User: The target is a peptide ABC transporter substrate-binding protein from Cyanobacteriota.

Target sequence: MAKDCLIEPLNDTQPDSDPTDDRENREPVRIMVVGSRQGITTVVNWLVRLGFAQMADWSDLQRAPNTGQWMRVLTKWLHKN

Starting minibinder: SSSIAIILIAGSKAFKRFRRRDPKLFRELERGLRKAREAGFEVVEEVAISEDAEEISEVLRKYRGKRVILIYISADDEESRRRFERIFRELRQ

Predicted structure:
């Protein structure tokens, strides 16, 4: 029997989070990943590969204030009702 | 073995909004954390913790001196930002 076709999802699905579309119907939630540079890179790559976010949605790597650690930040805009 | 703890901490207000308003996105995060466990990371989920900074600090003290990646989910307002900054100061010890 021929193997079932593995249907790969198309990679053209890109969530479009535009915070300026309708501010009164959206609110932001911040997701911050904090730790070592390598640890953050691992976790962020993971979330991107799984479709949680796109790489471009993450802030650049930056120092977390007053901690000596690093962070990247993602903002997700959630619809109000 | 190299054990890195991934700690997910969410303020209760932000967590309820996240789950209620985008349950698909929340399920994708949970799936990612499950894959992290399969890859050998110690994953600690302390979700729905009060937005009380002292409770969050108590959780983080359990992991003092360990390799930790913190995933922190909060509302994007001034009160939440100040709480986040206080928590980060305590991570420095």
């Amino acid at each position: 029997m021929a193997k079932d076709c593995l249907i790969e999802p198309l990679n053209d699905t890109q969530p479009d989070s535009d915070p300026t579309d309708d501010r009164e119907n959206r609110e932001p939630v911040r997701i911050m990943v904090v730790g070592s540079r390598q640890g953050i890179t691992t976790v962020v790559n993971w979330l991107v590969r799984l479709g949680f976010a796109q790489m471009a949605d993450w802030s650049d790597l930056q120092r977390a204030p007053n901690t000596g650690q690093w962070m990247r930040v993602l903002t997700k805009w959630l619809h109000k009702n | 073995s190299s054990s890195i703890a991934i700690i997910l901490i969410a303020g209760s207000k932000a967590f309820k909004r996240f789950r209620r308003r985008d349950p698909k996105l929340f399920r994708e995060l949970e799936r990612g954390l499950r894959k992290a466990r399969e890859a050998g990371f110690e994953v600690v989920e302390e979700v729905a913790i009060s937005e009380d900074a002292e409770e969050i600090s108590e959780v983080l003290r359990k992991y003092r001196g360990k390799r930790v990646i913190l995933i922190y989910i909060s509302a994007d307002d001034e009160e939440s930002r100040r709480r986040f900054e206080r928590i980060f100061r305590e991570l420095r010890q």

Advisor: Nothing here is measured: every structure and every effect on binding is a model's prediction.

User: Evaluate the binder substitution isoleucine 69 to arginine: better binder, worse binder, or equivalent?

Advisor: A worse binder, as predicted. Ile69, on the binder's third strand, lies against the target's Gly35 and Gly39. With arginine, the model finds no reliable placement for the binder. Glycines leave the backbone exposed for close packing, which probably suits a compact hydrophobic side chain better than a long, charged one.

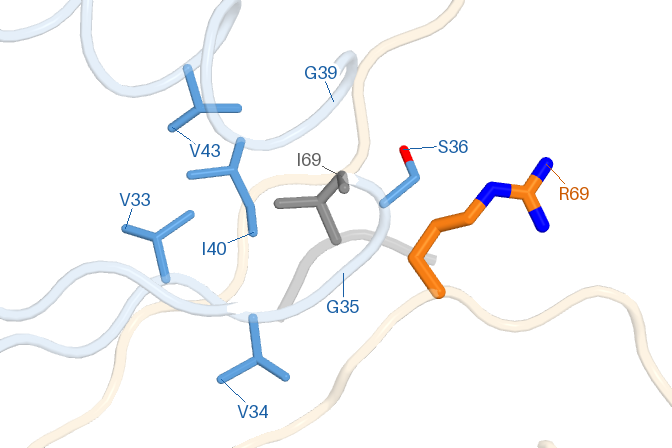
Isoleucine 69 to arginine near target Gly35, Gly39 and Val43, with the mutant laid onto the earlier pose, the old side chain gray, the new one orange and target residues blue. These views use one predicted model apiece and draw its polar contacts as dashes; the discussion ignores those that don't recur across predictions.

User: I'm planning to introduce arginine 31 to glutamate. What happens to binding?

Advisor: Predicted binding stays about where it was, so the starting design stands. Arg31, in the binder's second helix, only grazes the target's Leu50, while glutamate rests against it. Leucine is uncharged, which may be why reversing the charge matters little.

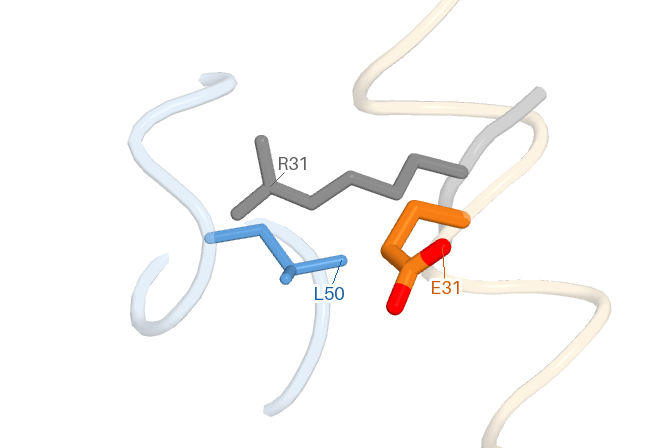
Arginine 31 to glutamate beside target Leu50.

User: Will the target be bound less tightly after glutamate 85 to arginine plus phenylalanine 88 to leucine?

Advisor: No, more tightly, the model predicts, and this mutant becomes the best design so far. Both positions lie in the binder's fourth helix. Neither residue at 85 makes lasting contact with the target. Leu88 keeps phenylalanine's contacts with target Val34 and Thr67 but gives up Ala64, and the binder's Leu91 now reaches Val34. The smaller side chain may let the helix settle better, but neither substitution can be credited alone.

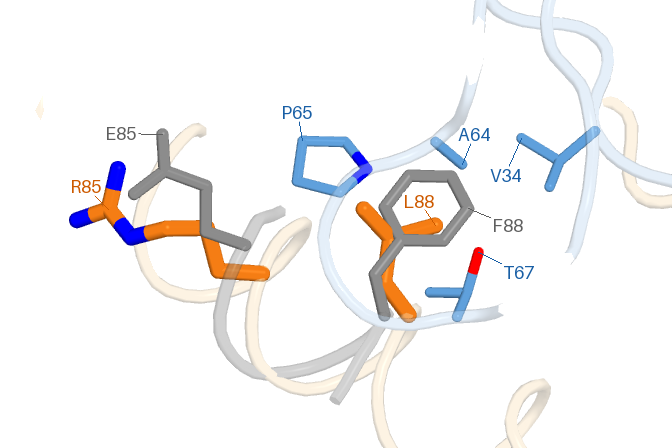
Phenylalanine 88 to leucine and glutamate 85 to arginine, with target Val34, Ala64 and Thr67.

User: Does serine 74 to glutamate make this a weaker binder of the target?

Advisor: Yes, far weaker in the prediction, so serine stays. Ser74 forms a backbone hydrogen bond with the target's Arg30, part of the pairing between the binder's third strand and a target strand. Glutamate might seem a good partner for arginine, yet the mutant has no dependable bound arrangement. Perhaps a larger side chain crowds the pairing.

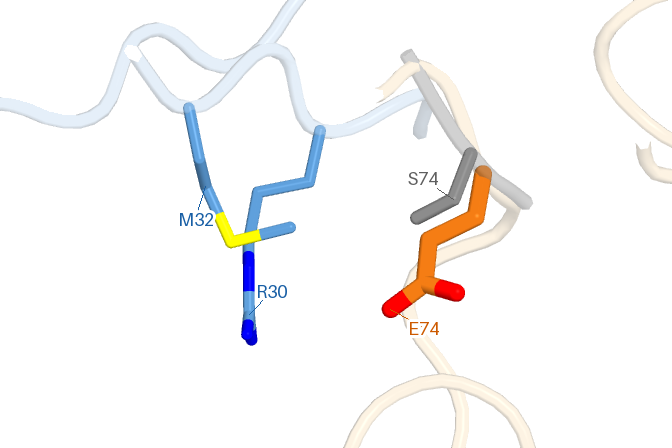
Serine 74 to glutamate near target Arg30 and Met32.

User: Give me a call on isoleucine 69 to phenylalanine with serine 74 to phenylalanine: keep, cut, or indifferent?

Advisor: Cut; predicted binding worsens greatly. Ile69 sits against target Gly35, Gly39 and Val43, and Ser74 bonds to the backbone of Arg30. With both replaced, the model cannot place the binder with any certainty. Rings may be too bulky along this strand, though either substitution could be responsible.

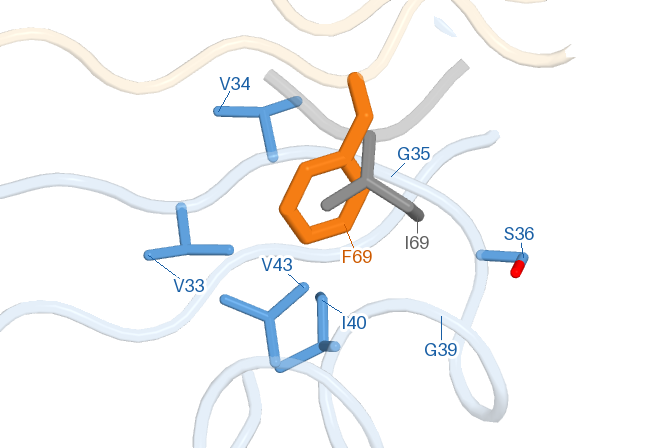
Isoleucine 69 to phenylalanine near target Gly35, Gly39 and Val43.

User: Indicate whether phenylalanine 41 to tryptophan raises, lowers, or preserves binding to the target.

Advisor: It raises predicted binding by a large margin, giving a new best design so far. Phe41, in the loop after the binder's second helix, touches only the target's Thr42. Tryptophan spans Thr42, Val43 and Trp46, so its larger ring system probably buries more of that helix's hydrophobic face. The binder's Arg21 also gains a salt bridge with target Glu27.

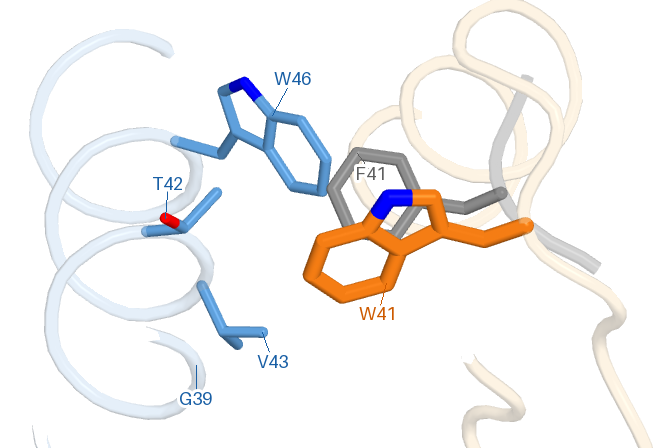
Phenylalanine 41 to tryptophan with target Thr42, Val43 and Trp46.

User: Evaluate arginine 21 to histidine with leucine 70 to phenylalanine: better, worse, or equivalent?

Advisor: A far worse binder by prediction, and both are dropped. Arg21, in the binder's first helix, pairs with target Glu27 and leans on His79 and Lys80. The shorter, mostly neutral histidine loses that salt bridge, instead bonding to the His79 backbone and touching Asn81. Phe70 keeps the backbone hydrogen bond to target Val34 but loses leucine's packing there. Either loss could contribute.

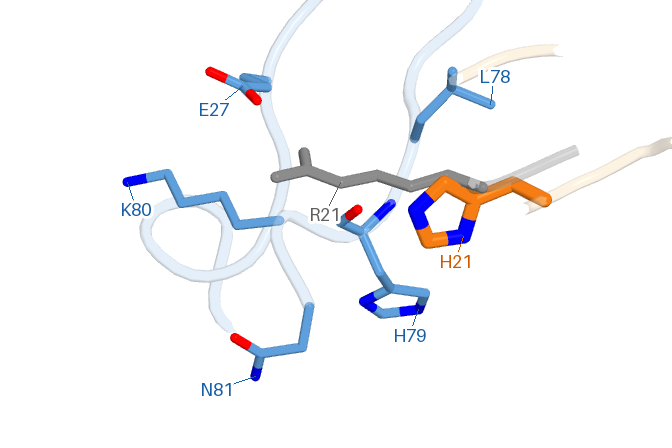
Arginine 21 to histidine near target Glu27, His79, Lys80 and Asn81.

User: Suppose I introduce isoleucine 73 to alanine. What happens to binding?

Advisor: Binding is predicted to decrease, so isoleucine stays. From the binder's pairing strand, Ile73 nestles against the target's Ile31, whereas alanine only brushes Val29, Arg30 and Ile31. A methyl group likely leaves this hydrophobic spot underfilled.

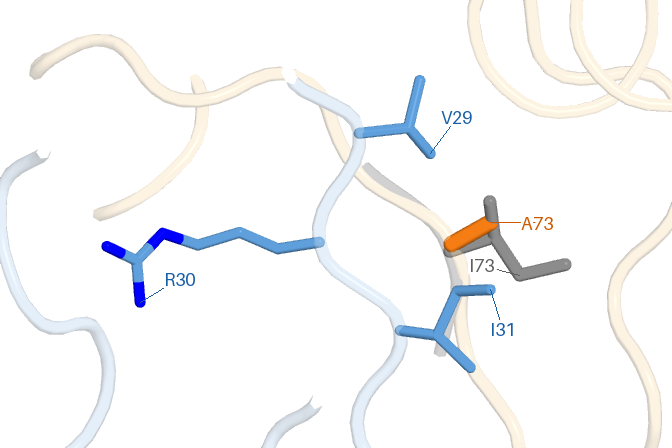
Isoleucine 73 to alanine near target Val29, Arg30 and Ile31.

User: Will the target be bound less tightly after tryptophan 41 to valine?

Advisor: Yes, much less tightly in the model, and tryptophan is retained. Valine has no lasting hold on the target where tryptophan covered Thr42, Val43 and Trp46. The binder's Leu33 picks up Trp46, but its Leu29 loses target Phe52. Together with the phenylalanine result, this suggests that position 41 needs reach and a broad surface.

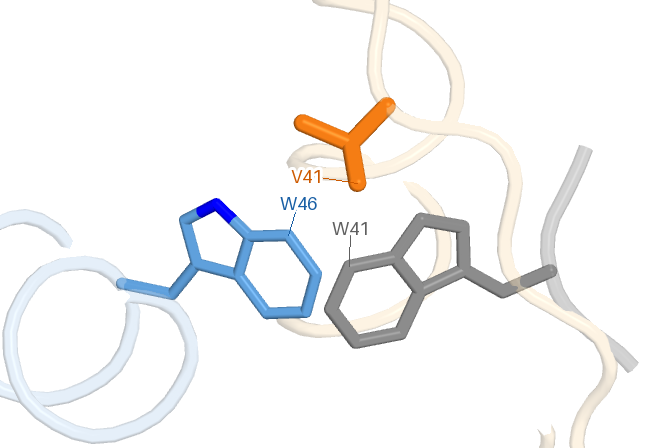
Tryptophan 41 to valine near target Trp46, with the old binder laid onto the new pose.

User: Does leucine 29 to isoleucine with alanine 36 to valine weaken the binder?

Advisor: Yes, it is predicted to be weaker, and neither is kept. Both sit in the binder's second helix. Ile29 still meets target Phe52, but Val36 only skims Thr42 and Trp46, where alanine sat snugly against Trp46. The binder's Arg21 also loses its salt bridge. Both new side chains branch near the backbone, which helices tend to disfavor, but their effects cannot be separated.

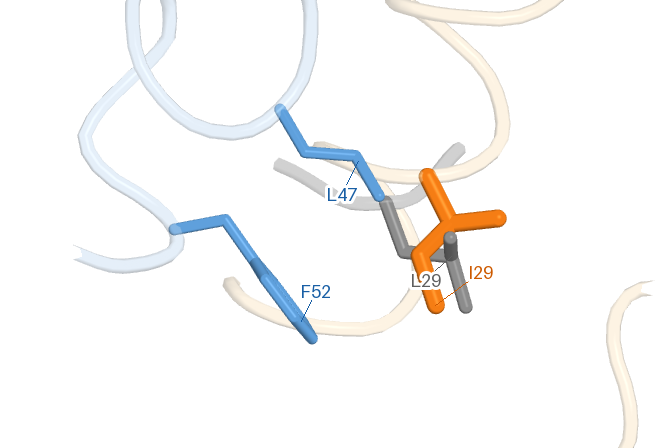
Leucine 29 to isoleucine near target Leu47 and Phe52.

User: Give me a call on isoleucine 69 to asparagine: keep, cut, or indifferent?

Advisor: Cut; computed binding falls sharply. Asparagine keeps the contact with target Gly39 but loses Gly35, and the binder's Arg21 no longer pairs with Glu27. Since asparagine is close to isoleucine in size, its polarity is the likelier problem, consistent with the arginine mutant here.

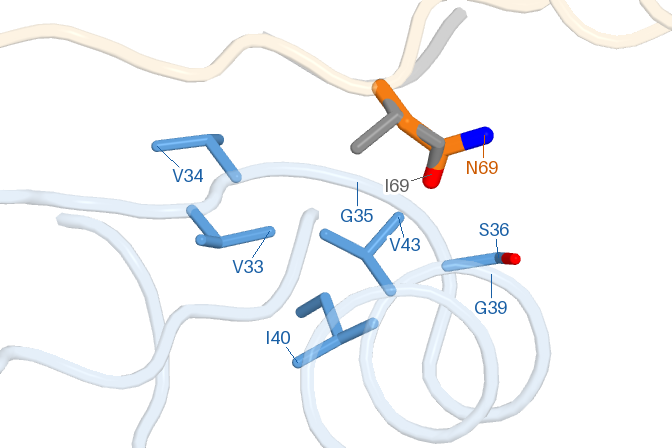
Isoleucine 69 to asparagine near target Gly35, Gly39 and Val43.

User: Does arginine 21 to glutamate with arginine 31 to glutamate raise, lower, or preserve binding?

Advisor: It lowers predicted binding, so both arginines remain. Glu21 touches target Leu78 and His79 and bonds to the His79 backbone, but cannot form a salt bridge with the like-charged Glu27. Position 31 contacts target Leu50 either way. That substitution alone made little difference in the starting design, so position 21 is the likelier cause.

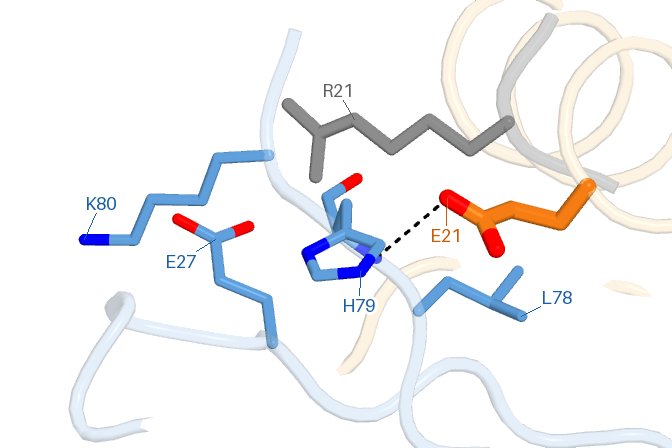
Arginine 21 to glutamate near target Glu27, Leu78, His79 and Lys80.

User: Evaluate glutamate 28 to lysine: better, worse, or equivalent?

Advisor: A better binder, the model predicts, and now the best design so far. Both side chains lie against the target's Gly51 and Phe52, though lysine gives up glutamate's hydrogen bond to the Phe52 backbone. Elsewhere, the binder's Leu29 gains target Leu47 and its Ile6 gains Val43. The second helix may seat better, but the contacts at 28 do not themselves explain the gain.

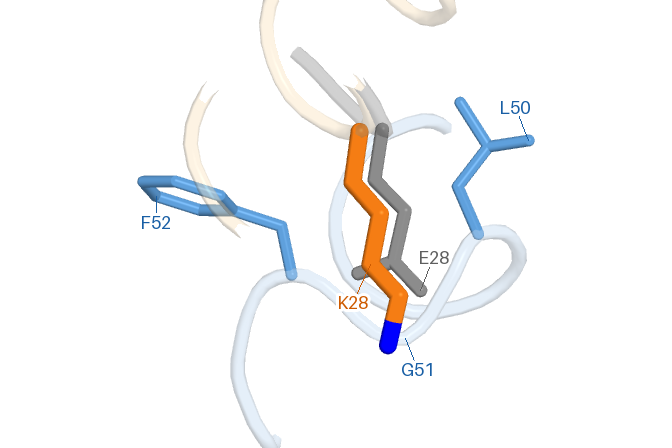
Glutamate 28 to lysine near target Leu50, Gly51 and Phe52.

User: I'm planning to introduce leucine 29 to threonine. What happens to binding?

Advisor: Modelled binding drops steeply, so leucine stays. Leu29 fits against the target's Leu47 and Phe52, while threonine hardly reaches Phe52 and misses Leu47. The binder's Arg17 also loses its contacts with target Pro28 and Val29. A short, polar side chain probably cannot fill this hydrophobic patch.

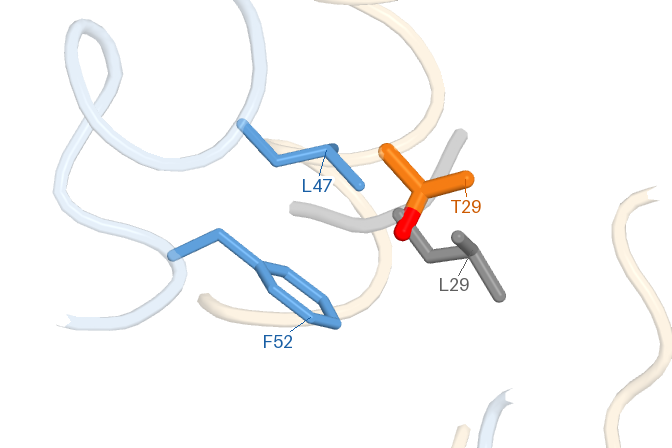
Leucine 29 to threonine near target Leu47 and Phe52.

User: Will the target be bound less tightly after arginine 21 to tryptophan plus leucine 29 to methionine?

Advisor: Yes, less tightly according to the prediction, and the pair is set aside. Met29 retains target Leu47 and Phe52. Trp21 lies against target Glu27, Leu78, His79 and Lys80 but forms no salt bridge. Every mutant that replaces Arg21 loses that bridge and fares worse, which suggests the charge matters, although each carries a second substitution.

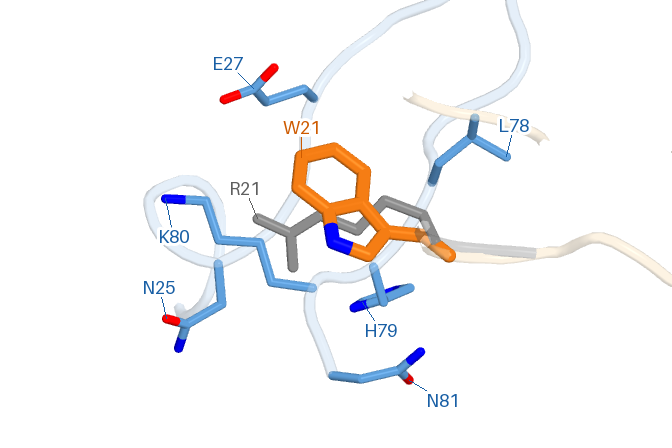
Arginine 21 to tryptophan near target Glu27, Leu78, His79 and Lys80.

User: Does phenylalanine 18 to leucine with alanine 36 to glycine make this a weaker binder?

Advisor: No, predicted binding is essentially unchanged, and the best design so far stands. In the binder's first helix, Leu18 keeps target Leu78 but loses phenylalanine's contacts with Val29 and Phe52. Gly36 has only a faint touch on target Trp46, where alanine rested. The contacts do not explain why these losses cost so little.

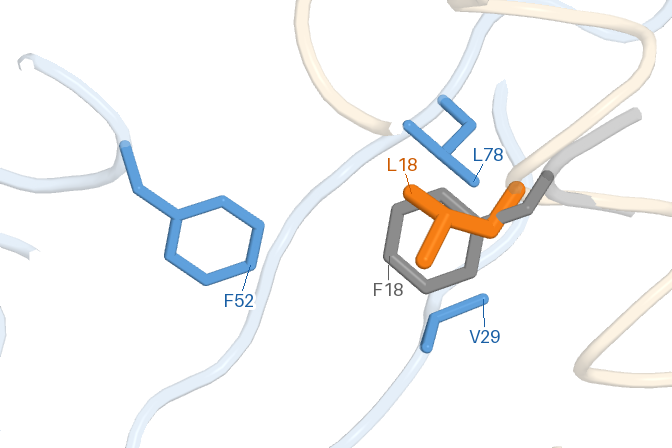
Phenylalanine 18 to leucine near target Val29, Phe52 and Leu78.

User: Which design is best overall, and what does this target want from a binder?

Advisor: The best carries glutamate 28 to lysine, phenylalanine 41 to tryptophan, glutamate 85 to arginine and phenylalanine 88 to leucine. It is predicted to bind far better than the starting design, with a confidently modelled interface.

Its sequence: SSSIAIILIAGSKAFKRFRRRDPKLFRKLERGLRKAREAGWEVVEEVAISEDAEEISEVLRKYRGKRVILIYISADDEESRRRFRRILRELRQ

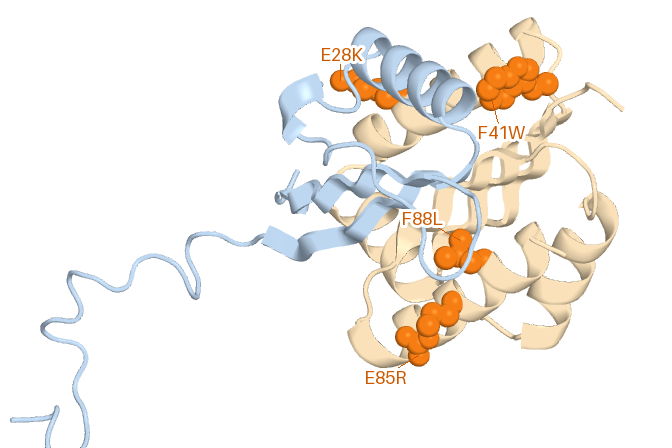
The whole final complex, with the target pale blue, the binder pale orange and the side chains that differ from the start as orange spheres.

The predictions favor a binder strand whose residues 70, 72 and 74 bond to the backbone of target Val34, Met32 and Arg30. Along it, they favor isoleucine at 69 against the target's glycines, isoleucine at 73 against Ile31, and a small serine at 74.

On the target's helix, they favor a broad tryptophan at binder position 41 over Thr42, Val43 and Trp46, with leucine at 29 against Leu47 and the nearby Phe52. Lysine is preferred to glutamate at 28, and Arg21 appears worth keeping for its salt bridge with target Glu27. The binder's Leu88, favored together with Arg85, covers target Val34 and Thr67. Position 31 tolerates either charge, and 18 and 36 tolerate smaller residues when changed together.

The predictions argue against polar or charged residues at 69, glutamate at 74, paired aromatic rings at 69 and 74, and short side chains at 29, 41 or 73.